Student: A phenylalanine sits on a helix at this site, with an arginine right beside it. The target is a bacterial DUF5615 domain-containing protein, and the binder is a nanobody, numbered sequentially along its chain.

Target: MKCLIDNQLPPALARFLTSRGVEAIHVTEVGLAEARDRDIWNYTLEHNYVLVTKDDDFLNISSQSPGGQFVWVRLGNCRAPELLQAFDRVWSATEACLNKGDRVVEIR

Starting nanobody: QVQLQESGGGLVQAGGSLRLSCAASRSLDDAYGLNWYRQPPGMQRELVATINNNGDANYADSVKGRFTISRDRARNTVYLQMNSLKPEDTGVYYCNAFWFNEEIDDLDAYWGQGTQVTVSS

Backbone model:
Amino acid sequence: MKCLIDNQLPPALARFLTSRGVEAIHVTEVGLAEARDRDIWNYTLEHNYVLVTKDDDFLNISSQSPGGQFVWVRLGNCRAPELLQAFDRVWSATEACLNKGDRVVEIR
Amino acid sequence: QVQLQESGGGLVQAGGSLRLSCAASRSLDDAYGLNWYRQPPGMQRELVATINNNGDANYADSVKGRFTISRDRARNTVYLQMNSLKPEDTGVYYCNAFWFNEEIDDLDAYWGQGTQVTVSS
């Protein structure tokens, strides 16, 4: 599994997932920091990434262009340490859902 | 200046066991990842095992059922118990952990110097 971390989330999340043995990069690492949401989605489809994002636009985008997966982060505005603590608690279950083929996994 | 120190490596016959230890100079309760990696001769480093703060462990397929990662909070140490060792398990084993660095608002990765494990047939 490979993860792409969207702009609304900190680069530290990519390093956290790497600490859990998940290949992960932030959109800034691949020149997508200013990309439109559809371009980000197409990149995830082309390179077989799971997108991790706060943006609910991907609900509609993914239904129009199927075949990919994303994690929808609904944790509100919080500092990076609080975000990472939340991911530490839920990532094992989130990964299990993704491995079962769930198209959208919500973290709230 | 976080330090991770591995120990417990050595030469062992195939089918044998070793227990690796990684002592940390910073509390492992604050870490965001606790991992063992290995680097086989002439190959890139590969993840062997990970354990989170809840105690959930994950393993590479090649070691499942033979290796166990654990931690001792009182000793501030993470372990890798390696049973039924095979020649393909030969390599340098590295302890790895991540802590949040508030100065850069990001995670810092720390690595031990590694411990050699050699499994002879």

How do they meet?

Tutor: That phenylalanine is the target's F16. Binder Y32 in CDR1 and L107 in CDR3 rest against it and target L84. Elsewhere in CDR3, F100 covers target A80, P81 and L84, and F98 meets target S19, while N52 in CDR2 lies against target R20. All structures and binding changes here come from prediction, not from laboratory measurement.

Student: What happens with Y32->W, F98->K and D106->L together?

Tutor: The predicted effect is strongly negative. The mutant has no reliable placement, so its contacts cannot be read. It enlarges the ring beside target F16, puts a charge where a ring met target S19, and removes an acid next to target A12. Any of these could be responsible.

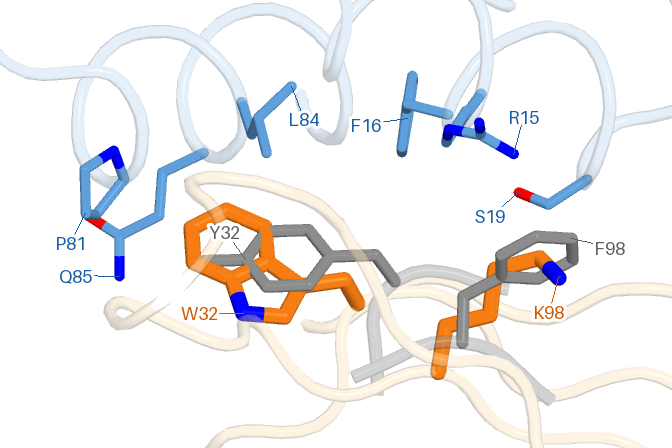
Y32->W and F98->K near target F16, S19 and L84, with old side chains gray, new ones orange and target residues blue. In every panel, a dashed line is a polar contact in that particular model; the text goes by what most predictions agree on, which may be fewer bonds.

Student: And T50->K with L107->V?

Tutor: Predicted affinity falls sharply, again without a dependable pose. Binder T50 in CDR2 only grazes target S19 and R20, and a lysine might be repelled by that arginine. Valine may also fall short of target R15, F16 and L84, which leucine reaches. The starting nanobody remains the working design.

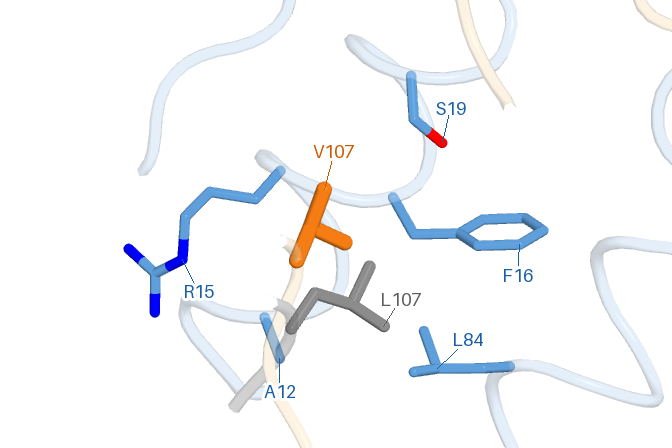
L107->V with target R15, F16 and L84.

Student: What about N52->G and N58->K in CDR2?

Tutor: The pair is predicted to stabilize the complex, and it becomes the working design. Binder N58 has no lasting contact, whereas K58 forms a salt bridge with target E95. G52 gives up the packing against target R20, but the binder's N53 backbone now hydrogen-bonds to target D88, and its D56 to target S92. Removing a side chain may let the loop settle closer, though this mutant cannot divide the credit.

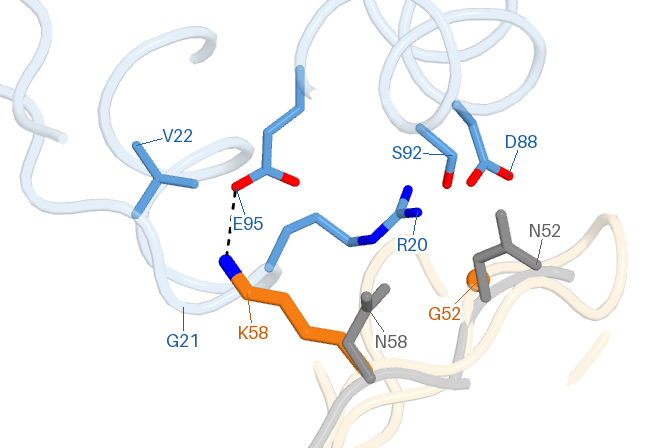
N52->G and N58->K with target R20, D88, S92 and E95.

Student: What does W99->Y do in CDR3?

Tutor: It is predicted to be neutral. Neither ring makes steady contact with the target, which fits the result, and the working design keeps W99.

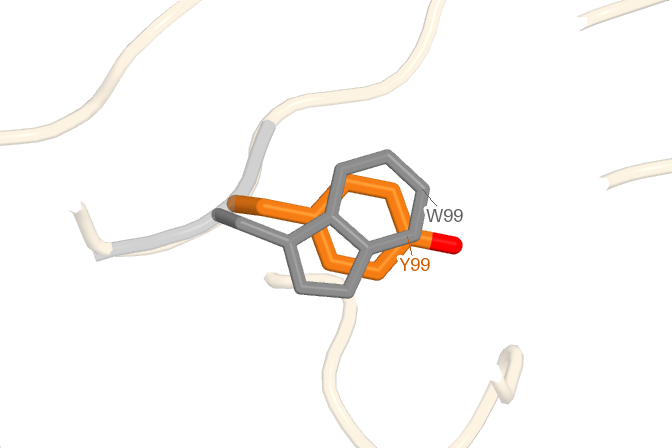
W99->Y, with no target residue close enough to be drawn.

Student: How about L107->E?

Tutor: That is predicted to be severely deleterious. No convincing pose remains. Glutamate could in principle pair with target R15, but the leucine it replaces also lies against target F16 and L84, and a charge is probably costly on that nonpolar surface.

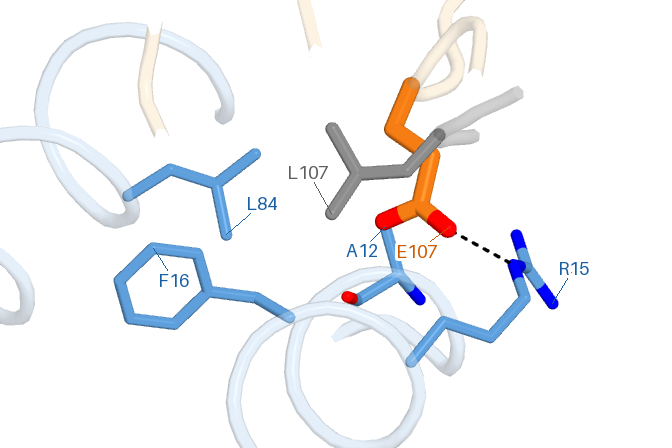
L107->E with target R15, F16 and L84.

Student: Suppose we combine Y32->W, N53->S and D56->E.

Tutor: Predicted affinity is lower. Tryptophan still covers target F16 and L84 but lacks the tyrosine's hydrogen bond to the target P81 backbone, seen in the working design. S53 and E56 maintain hydrogen bonds to target D88 and S92. Binder F100 loses target L84, and binder N35 loses its bond to the target S19 backbone. The larger ring may unsettle its neighbors, but it is not tested alone.

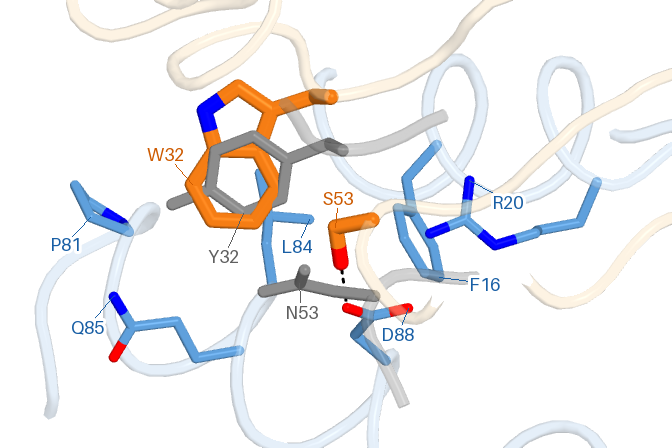
Y32->W and N53->S with target F16, P81, L84 and D88.

Student: And Y32->K with L107->I?

Tutor: The predicted effect is negative and large. The mutant finds no trustworthy position on the target. Both original side chains share target F16 and L84; lysine brings a charge there, and isoleucine branches closer to the backbone than leucine. Either could spoil the fit.

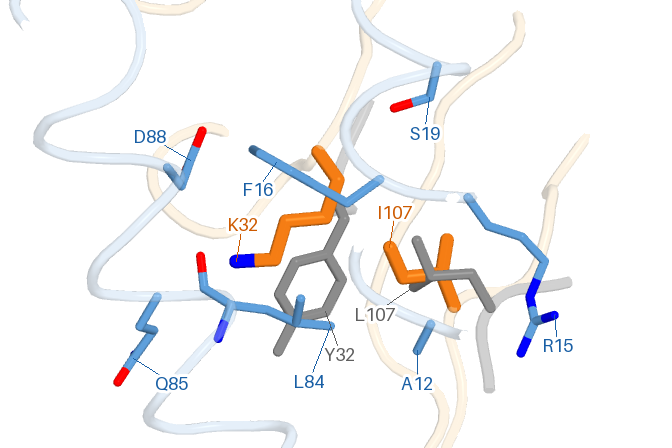
Y32->K and L107->I with target R15, F16 and L84.

Student: What comes of N53->R, N54->L and W99->Y?

Tutor: Predicted affinity rises, and all three enter the working design. Where binder N53 offered a backbone hydrogen bond, R53 lies along target D88 and forms a salt bridge with it. L54 loses the asparagine's bond to the target R89 backbone, and Y99 still has no steady contact. Binder K58 and the Y32 backbone gain hydrogen bonds to target R20, while Y32 drops its bond to target S19. The new charge pair is a plausible cause, but it is not isolated.

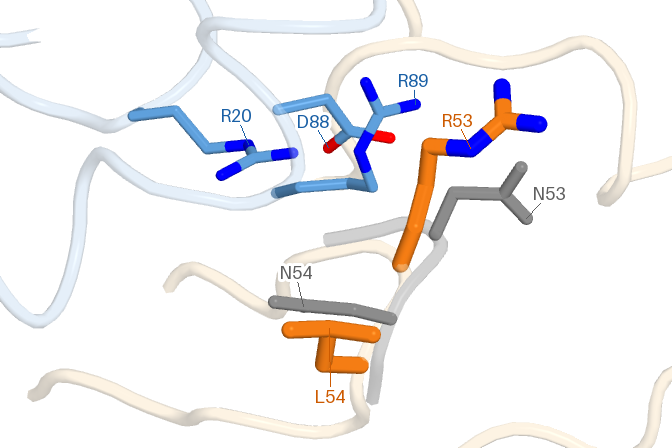
N53->R and N54->L with target R20, D88 and R89.

Student: What if L107->G removes that side chain altogether?

Tutor: It is predicted to destabilize the complex. Packing against target R15, F16 and L84 gives way to a backbone hydrogen bond to R15, and the nanobody shifts. Despite some new contacts, it loses the salt bridge from R53 to target D88 and the bond from D56 to target S92. The leucine thus seems to help position even CDR2. The penalty is smaller than glutamate's in the earlier design, so a gap may be easier to bear than a misplaced charge.

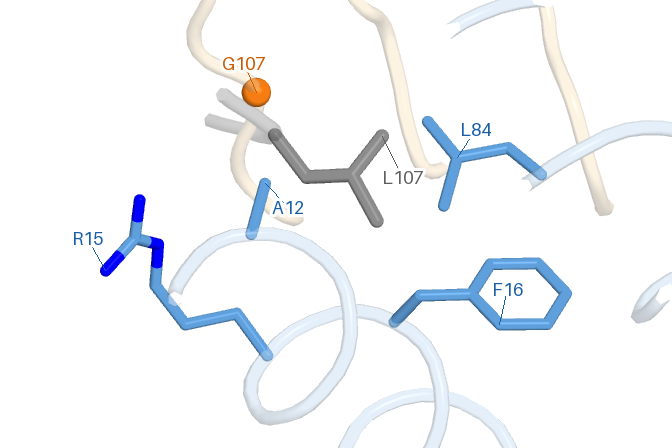
L107->G with target R15, F16 and L84.

Student: And restoring the asparagine with G52->N?

Tutor: Predicted affinity is much lower. Asparagine rests against target R20 again, where glycine hardly reaches, so more contact need not help. This change stands alone and supports glycine here, perhaps because it leaves room for R20 or permits a backbone shape the loop needs.

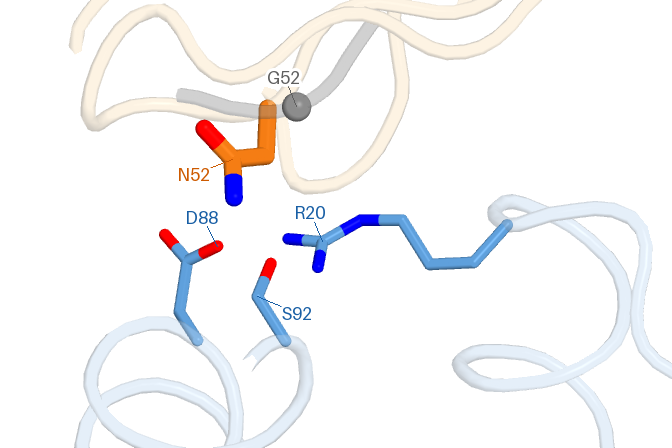
G52->N with target R20, D88 and S92.

Student: What about I104->T in CDR3?

Tutor: The predicted effect is positive, and T104 joins the working design. Neither residue has a steady partner on the target, so the contacts do not explain the gain.

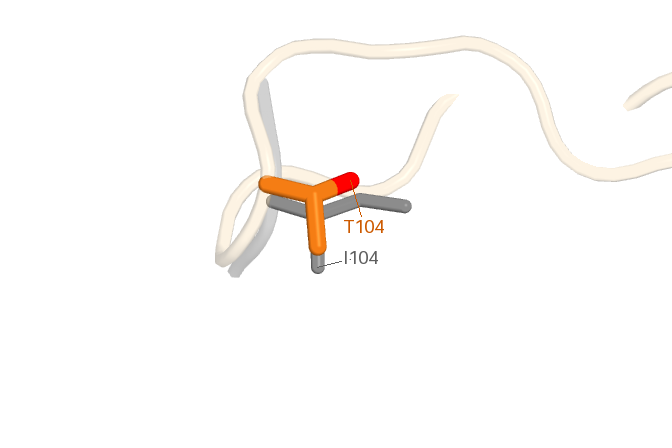
I104->T, with no target residue near enough to be shown.

Student: How does L54->I fare?

Tutor: Predicted affinity is essentially unchanged. Both isomers merely skim target D88 and R89, so branching seems to matter little at this edge. Binder D56 gains some packing against target S92, but the working design keeps L54.

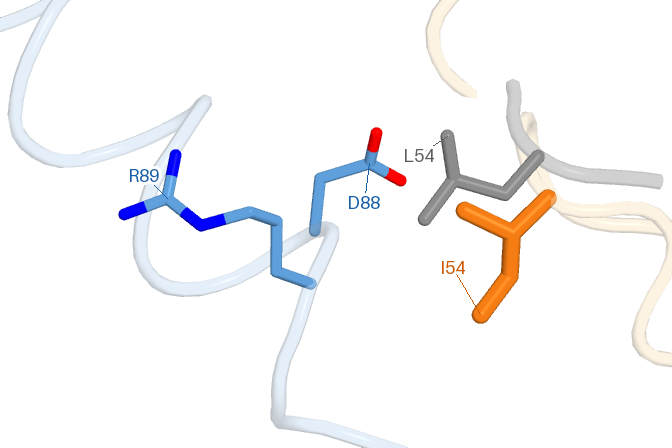
L54->I with target D88 and R89.

Student: And L54->T with D56->F?

Tutor: Together they are predicted to be deleterious. In the working design, binder D56 has a salt bridge with target R20 and a hydrogen bond to target S92. Phenylalanine can make neither and simply leans on S92. T54 only brushes target D88, and binder R53 trades its salt bridge with D88 for a backbone hydrogen bond. The lost charge pairs are the likelier cause, though threonine may contribute.

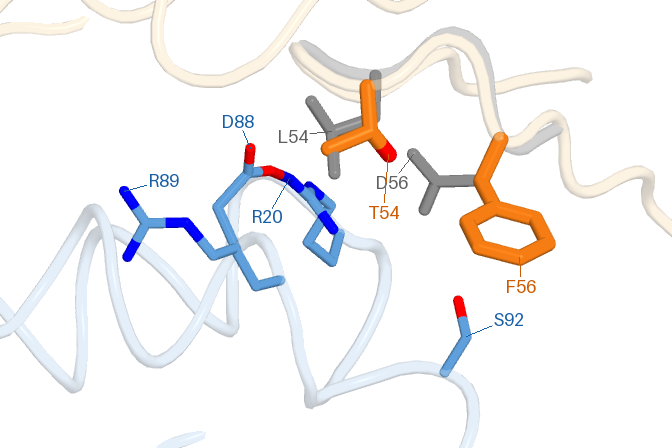
L54->T and D56->F with target R20, D88, R89 and S92.

Student: What happens with G52->D, F98->L and L107->Y?

Tutor: They are predicted to destabilize the complex greatly. With no credible pose, we can reason only from the old contacts. Aspartate fills the space beside target R20, leucine replaces the ring on target T18 and S19, and tyrosine adds bulk at target F16 and L84. Their separate costs are unknown.

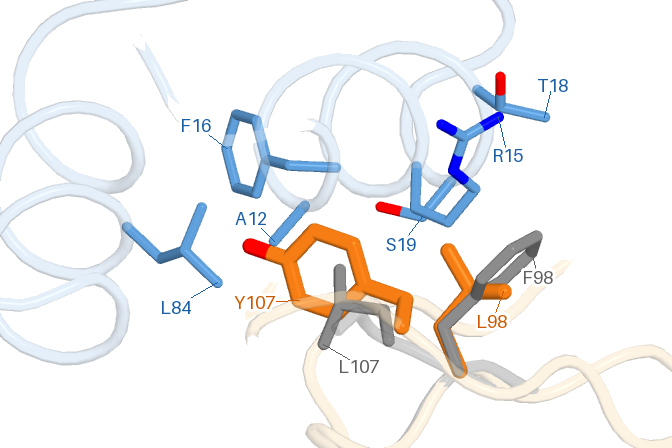
F98->L and L107->Y, laid onto the earlier design's pose, with target F16, T18, S19 and L84.

Student: How about D105->V in CDR3?

Tutor: The predicted effect is negligible. Acid and valine alike sit at the fringe of target A12 and A80, apparently too loosely for their chemistry to matter. D105 stays.

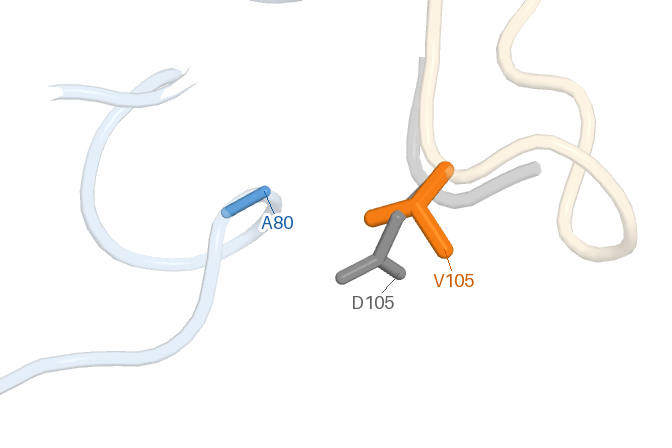
D105->V with target A80.

Student: And G33->L in CDR1?

Tutor: Predicted affinity falls steeply. Glycine makes only glancing contact with target S19, yet the leucine mutant cannot be placed with confidence. There may be no room for that side chain against the helix, or the loop may depend on glycine's flexibility.

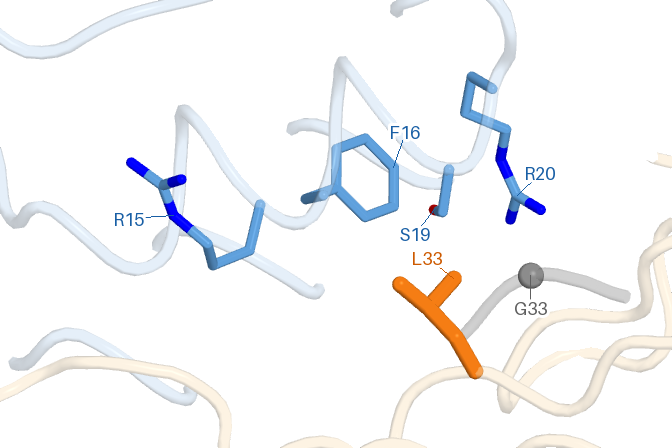
G33->L with target F16, S19 and R20.

Student: What about G52->P with F98->L?

Tutor: The predicted effect is negative. Proline stays at the margin of target R20, while L98 keeps target S19 but loses T18. Binder Y32 also comes away from target F16, framework L47 from target G21, and binder D56 from its salt bridge with target R20. A stiffer CDR2, the missing ring or both could loosen the fit, so neither change is kept.

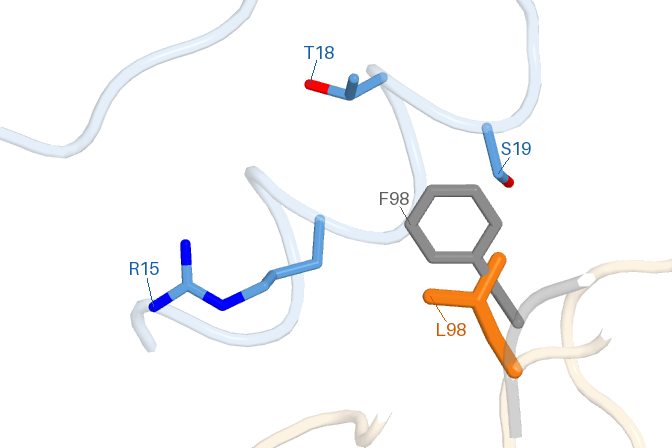
F98->L with target R15, T18 and S19.

Student: Which design comes out best overall?

Tutor: The one carrying N52->G, N53->R, N54->L, N58->K, W99->Y and I104->T. Its predicted affinity is far higher than the starting nanobody's, though the modelled interface is only moderately certain.

Final nanobody: QVQLQESGGGLVQAGGSLRLSCAASRSLDDAYGLNWYRQPPGMQRELVATIGRLGDAKYADSVKGRFTISRDRARNTVYLQMNSLKPEDTGVYYCNAFYFNEETDDLDAYWGQGTQVTVSS

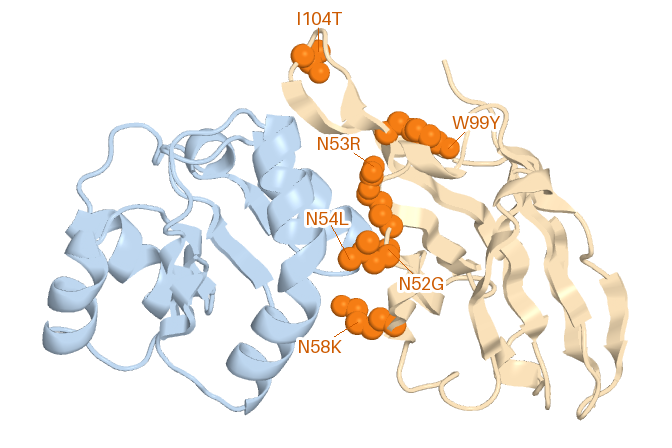
The whole final complex, with the target pale blue, the binder pale orange and side chains that differ from the start as orange spheres.

Student: So what does this target want from a binder?

Tutor: The predictions favor nonpolar packing around target F16 and L84, with matched charges alongside. Binder L107 is the best-supported anchor, and Y32 and F100 add rings to the same patch. F98 covers target T18 and S19, and L47 meets target G21. Among the charges, binder R53 pairs with target D88, K58 with target E95, D56 with target R20 and D106 with target R15, though none of these is tested alone.

The predictions also favor glycine at binder positions 33 and 52, and threonine over isoleucine at 104 for reasons unseen. Positions 54, 99 and 105 tolerate the single changes tried. What they disfavor is adding bulk at either glycine, putting an acid at 107 or stripping away its side chain, and, less certainly, giving up the acid at 56 or the native rings at 32 and 98.